Mutations in an antibody Fv modelled against a phosphopantetheinyl transferase

The starting design was an antibody Fv whose heavy and light chains sat across helices and an adjoining loop of the target, a 4'-phosphopantetheinyl transferase superfamily protein from Actinomycetota, or possibly one domain of it. Nothing was measured: every structure was computed, and every binding outcome was inferred from those structures.

Target sequence: MRDVLARTPGMIDRLFCSGEQAYAETSADPARPYAARFAAKEAVLKSLGLGLGGMRFTEIEVVRFADGHPELVLHGEAADVAKTHGAGRFLISLSHTDTLAQAMVVALAS

Starting design: VH: QVQLVQSGAEVKKPGSSVKVSCKASGGTFSGYLVSWVRQAPGQGLEWMGRILPIFVSINYAQKFQGRVTITADKSTSTAYMELSSLRSEDTAVYYCARGDLYDGYIEEYEEYWGQGTLVTVSS VL: DIQMTQSPSSVSASVGDRVTITCRASQGIGNYLAWYQQTPGKAPKLLIYAASKLQSGVPSRFSGSGSGTDFTLTISSLQPEDFATYYCQQLLGEHLTFGPGTKVDIK

Residues are numbered sequentially along each chain, without an antibody numbering scheme. Heavy CDR-H2 lay against a largely hydrophobic helical face that included target M11, L15 and F38. Heavy CDR-H3 reached from that face to target R56, while light CDR-L3 ran along the glycine-rich target loop around G51. Each candidate was made from the working design, the best one so far, and compared with it.

The first candidate carried heavy S30Y in CDR-H1, where the serine only grazed target V4 and T8. Predicted binding was about the same, and the mutation was not kept. The tyrosine rested on target V4, but this contact at the rim probably buried too little surface to matter.

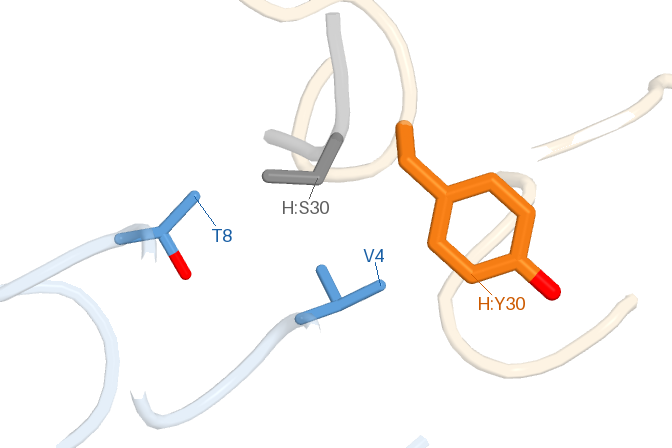
Heavy S30Y is shown by target V4 and T8, with the old side chain in gray, the new one in orange and target residues in blue, as in the other close-ups. Throughout, dashed lines are the polar contacts of just the one model drawn; the text follows the consensus of the predictions, so the two can differ.

Heavy F29L and heavy L101N were tested together. Heavy F29, in CDR-H1, had no lasting contact with the target, while heavy L101, in CDR-H3, lay against target M11 and R14. The pair left predicted binding essentially unchanged and was set aside. The new leucine also stayed clear of the target, and the asparagine only brushed target R14, suggesting that this pose depended little on the original leucine's packing.

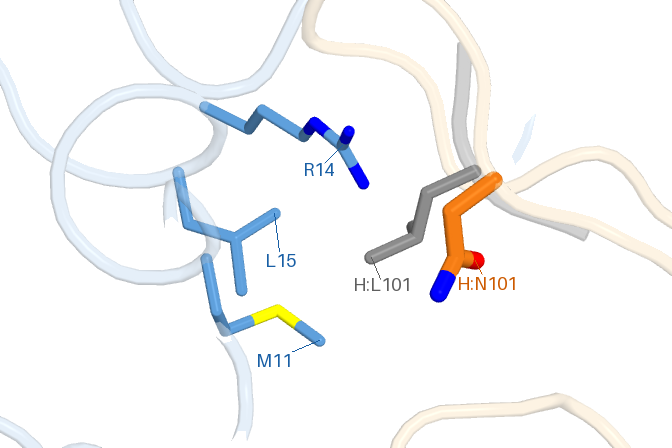
Heavy L101N is shown with target M11, R14 and L15.

Heavy D103N removed the charge from a CDR-H3 aspartate that formed a salt bridge and a backbone hydrogen bond with target R56. The candidate was a comparable predicted binder and was not adopted. The asparagine kept the hydrogen bond, and light Y32 gained contact with target G53. The lost salt bridge may have been worth little because water competes well for exposed charges.

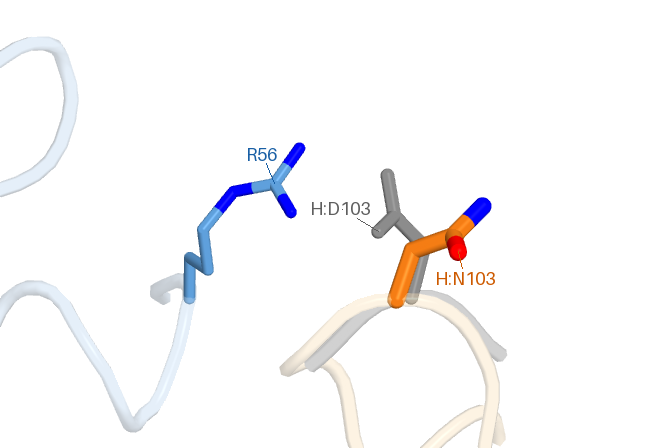
Heavy D103N is shown beside target R56.

Heavy F55M replaced the CDR-H2 ring that nestled among target M1, L15, F16, A35 and F38. Predicted binding was weaker, so the phenylalanine stayed. The complex could not be placed with confidence, leaving no reliable new contacts to describe. Methionine is hydrophobic but flexible, and the pocket probably needed the broad, rigid surface of a ring.

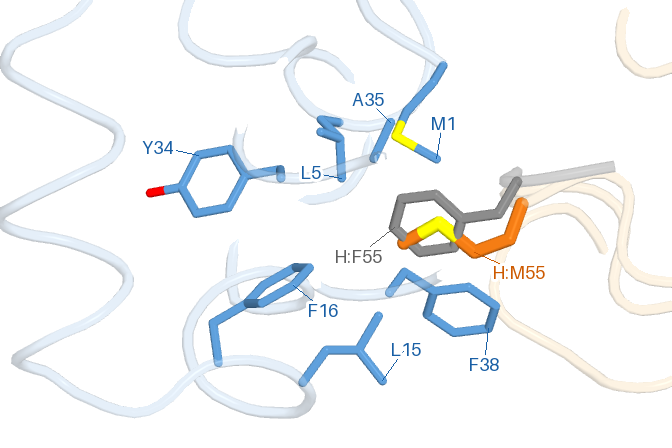
Heavy F55M is shown among target M1, L5, L15, F16, Y34, A35 and F38.

The next candidate combined heavy Y105L with light G93S. The CDR-H3 tyrosine lay on target M55 and R56 and hydrogen-bonded to target E77, while the CDR-L3 glycine paired its backbone with that of target G51. There was no clear change in predicted binding, and neither mutation was kept. The leucine preserved the packing without the hydrogen bond, and the serine preserved the backbone pairing. Elsewhere, heavy L101 reached target L15 and light E94 stopped packing on target G49. The main interactions apparently survived with different side chains.

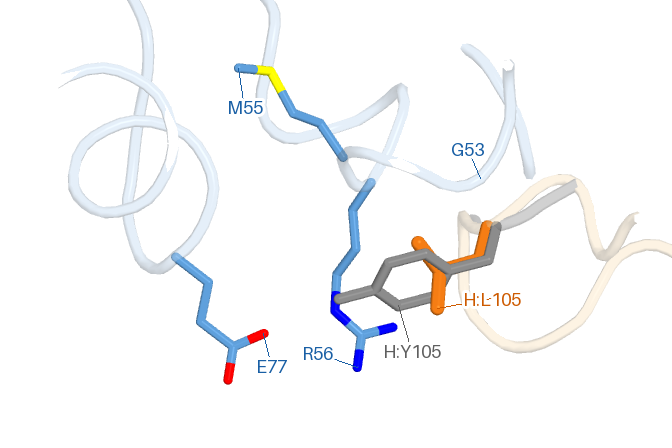
Heavy Y105L is shown with target G53, M55, R56 and E77.

Heavy E108I was paired with light L92E. The CDR-H3 glutamate touched target L52 and hydrogen-bonded to the backbone of target L52 and G53. The CDR-L3 leucine lay against target L50 and shared a backbone hydrogen bond with target G51. Predicted binding held about level, and the working design stood. Heavy I108 touched target G53, while light E92 kept the leucine's contacts and added a hydrogen bond to target H85. The salt bridge from heavy D103 to target R56 and the packing of light E94 on target G49 were lost, so gains and losses may have cancelled.

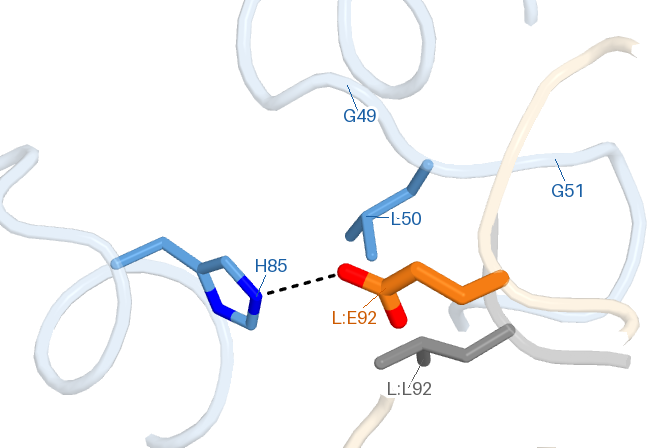
Light L92E is shown with target G49, L50, G51 and H85.

Heavy I54N and heavy F55M altered neighbouring residues in CDR-H2. The isoleucine covered target V4, L5 and M11, and the phenylalanine occupied the pocket by target L15 and F38. This candidate was a poorer predicted binder and was dropped. Its pose was too uncertain to interpret. A polar amide seemed ill suited to this oily surface, but heavy F55M had diminished predicted binding alone, so the asparagine's share could not be determined.

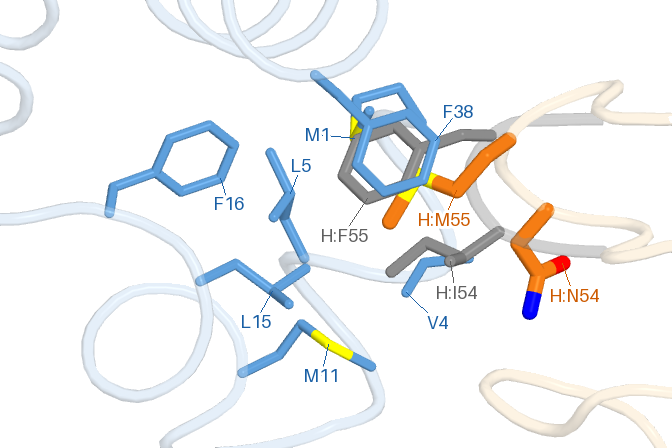
Heavy I54N and F55M are shown with target M1, V4, L5, M11, L15, F16 and F38.

Heavy R50Y replaced a CDR-H2 arginine that made a salt bridge with target E42 and leaned on target L52. The mutation was predicted to boost binding, and the candidate became the working design. The tyrosine stayed against target L52, now joined there by heavy L52 and heavy L101, the latter also reaching target F57. Heavy S57 lost its packing on target F38, heavy L101 left target M11, and heavy D103 lost its backbone bond to target R56. A neutral ring probably suited the hydrophobic surroundings of target L52 better than a charge, even at the price of the salt bridge.

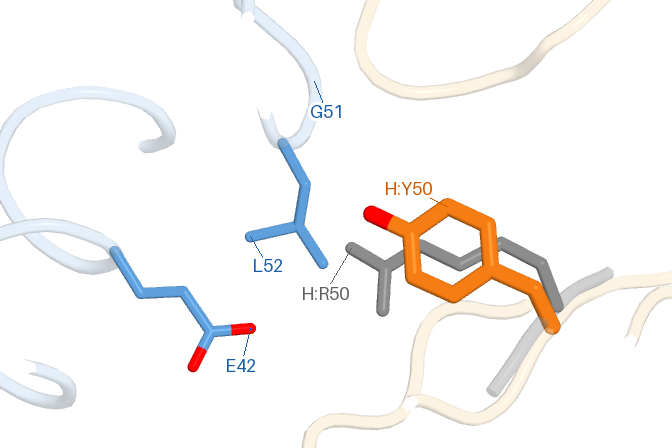
Heavy R50Y is shown with target E42, G51 and L52.

Light L92W enlarged the leucine that touched target L50 and paired its backbone with target G51. Predicted binding was weaker, and the leucine was retained. The tryptophan kept both contacts and reached target G54, but heavy L52 lost touch with target L52. The bulky ring may have disturbed nearby packing in this pose, although the contacts did not clearly explain the result.

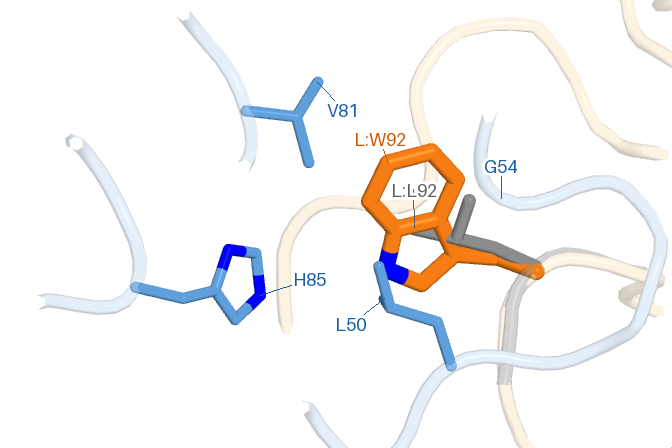
Light L92W is shown with target L50, G54, V81 and H85.

Heavy S30Y was then combined with light E94F. The serine now rested on target V4, and the CDR-L3 glutamate lay along target G49 and L50, with a backbone hydrogen bond to the glycine. Predicted binding was stronger, and both mutations entered the working design. Heavy Y30 still touched target V4, while the pose shifted and light F94 settled among target E42, L45, K46, L50, G51 and L52. Heavy L101 exchanged target F57 for L15, light L92 left target L50, and light Y32 lost a hydrogen bond to the backbone of target G53. Burial of the phenylalanine between helix and loop was the likelier cause, since heavy S30Y had done little earlier, but this candidate did not separate the two.

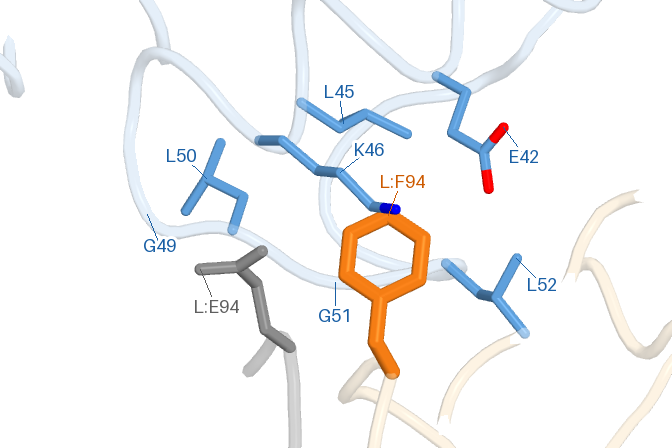
Light E94F is shown among target E42, L45, K46, G49, L50, G51 and L52.

Heavy Y50R restored the original arginine in place of the tyrosine lying on target L52. The reversal was predicted to diminish binding, so the tyrosine remained. The arginine touched target L52 without recovering its salt bridge to target E42. Heavy I106 gained contact with target F38 and light L92 gained a backbone bond to target G51, but these apparently did not offset the likely cost of an unpaired charge in a hydrophobic setting.

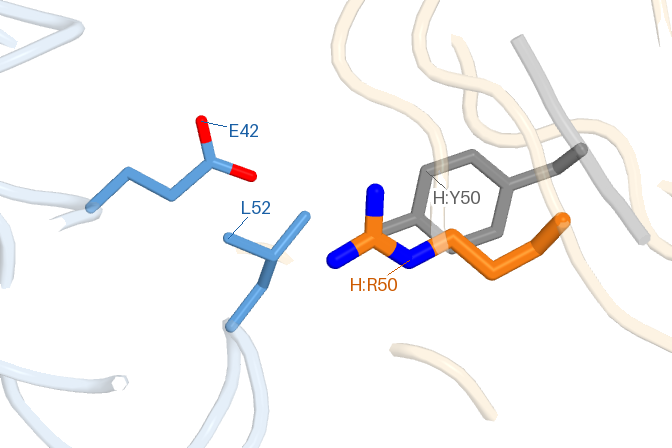
Heavy Y50R is shown with target E42 and L52.

Light L92W was tested on the current working design, in which the leucine touched target G53 and formed backbone hydrogen bonds with target L52 and G53. Predicted binding was much stronger, and the mutation was carried forward. The tryptophan spread over target L50, G51, G53 and G54, kept the backbone pairing and added a hydrogen bond to the backbone of target G53. Heavy F55 gained target M11 and Y34, and heavy L101 gained target F38, while heavy Y50 left target L52 and heavy I54 left target V4. Glycines expose flat backbone that a large ring can cover closely. The earlier shift in pose had probably aligned this position with that surface, which would explain why the same mutation had diminished predicted binding before.

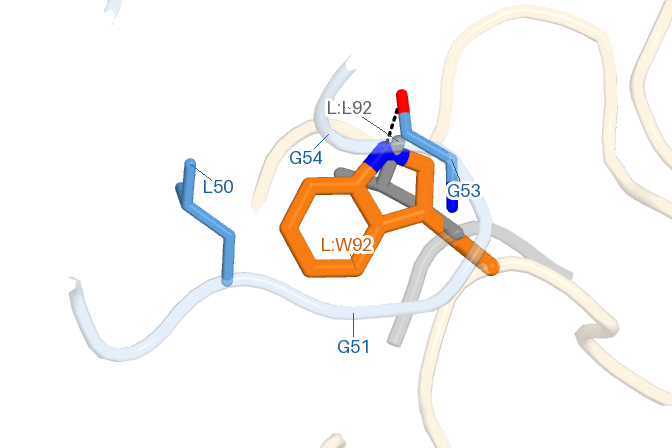
Light L92W is shown with target L50, G51, G53 and G54.

Heavy G31E and heavy N59E introduced two acidic side chains. The CDR-H1 glycine made only slight contact with target T8 and M11, and the CDR-H2 asparagine hydrogen-bonded to target K46. The result was a far poorer predicted binder, which was discarded. Heavy E31 lay on target M11, and heavy E59 formed a salt bridge with target K46 but sat close to the like charge of target E42. The pose moved, and despite some new packing, heavy F55 left target Y34, heavy S57 left target F38 and heavy L101 lost its backbone bond to target R14. Repulsion from target E42 was a plausible cause, though neither mutation was isolated here.

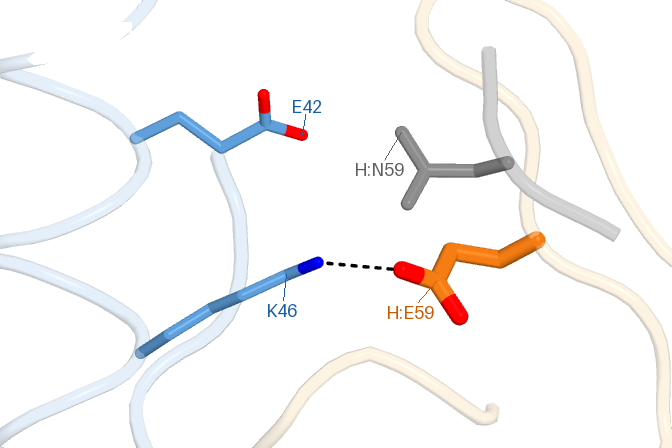
Heavy N59E is shown with target E42 and K46.

Heavy Y105F removed the hydroxyl from a ring that now rested only on target R56. Predicted binding scarcely moved, and the tyrosine was left in place. The phenylalanine made the same contact, suggesting that the hydroxyl contributed little.

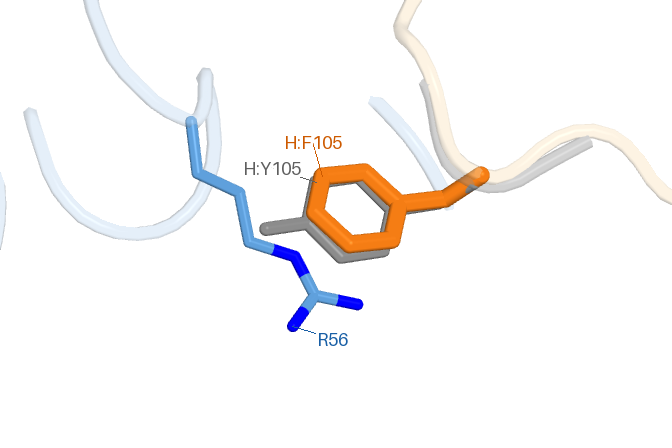
Heavy Y105F is shown beside target R56.

Light F94L shrank the side chain lodged among target E42, L45, K46, G51 and L52. It was predicted to diminish binding sharply and was not kept. In a shifted pose, the leucine touched target K46 and L50 and made a backbone bond to target G49, as the original glutamate had. Heavy Y50 and I54 picked up some packing, but heavy I54 and F55 both left target M11, and heavy F55 also left target Y34. Hydrophobicity alone was apparently insufficient, and the ring probably held the whole Fv in position.

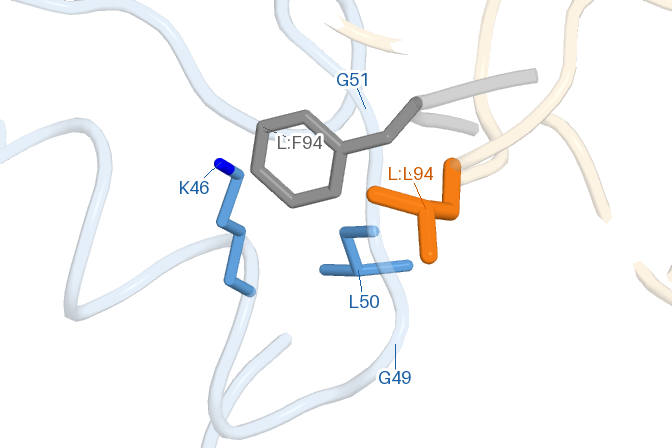
Light F94L is shown with target K46, G49, L50 and G51, with the old binder laid onto the new pose.

Heavy G31E was tested alone, again replacing the glycine that skimmed target T8 and M11. The candidate was a similar predicted binder, and the working design was unchanged. The glutamate lay on target V4 and T8 and formed a salt bridge with target R7, while heavy Y50 reached target L52 and heavy V56 reached target L100. These additions brought no evident benefit. The tolerance of this glutamate suggested that heavy N59E, alone or in combination, had caused the earlier large loss.

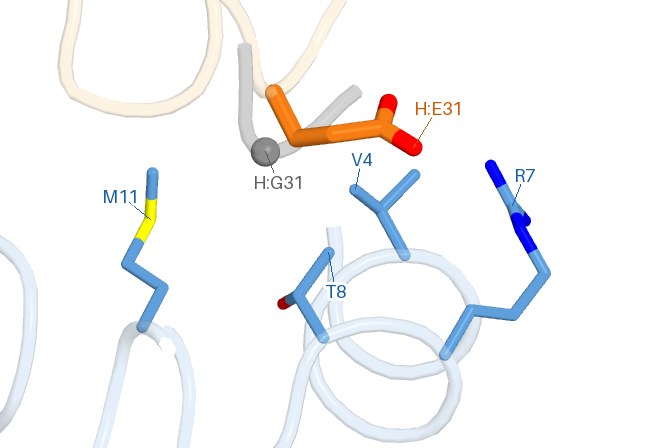
Heavy G31E is shown with target V4, R7, T8 and M11.

The best design overall carried heavy S30Y and R50Y with light L92W and E94F. Its predicted binding was much stronger than that of the starting design, and its interface was modelled with confidence.

Final design: VH: QVQLVQSGAEVKKPGSSVKVSCKASGGTFYGYLVSWVRQAPGQGLEWMGYILPIFVSINYAQKFQGRVTITADKSTSTAYMELSSLRSEDTAVYYCARGDLYDGYIEEYEEYWGQGTLVTVSS VL: DIQMTQSPSSVSASVGDRVTITCRASQGIGNYLAWYQQTPGKAPKLLIYAASKLQSGVPSRFSGSGSGTDFTLTISSLQPEDFATYYCQQLWGFHLTFGPGTKVDIK

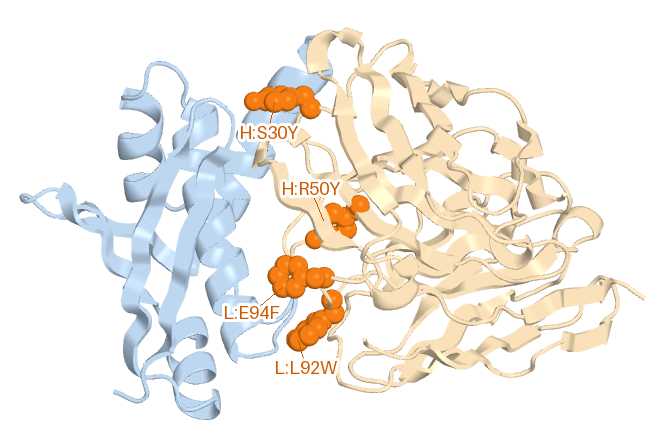
The whole final complex is shown with the target in pale blue, the binder in pale orange and the side chains that differ from the start as orange spheres.

The predictions favored aromatic side chains at three sites on this target. Heavy F55 filled the pocket formed by target M11, L15, F16, Y34, A35 and F38, and light F94 sat between the helix bearing target E42, L45 and K46 and the adjacent loop. Light W92 covered that loop from target L50 to G54, but was favored only after the pose had shifted with the arrival of light F94 and heavy Y30. Tyrosine was preferred to arginine at heavy position 50, although it had no steady target contact in the final model. Neutral polar residues, heavy S57 and N59, supplied hydrogen bonds to target E42 and K46. Heavy positions 30, 31, 101, 103 and 105 tolerated the changes tried in at least one setting, and salt bridges were a poor guide to predicted binding. The predictions argued against trading the rings at heavy 55 or light 94 for non-aromatic side chains and, less directly, against placing an acid beside target E42.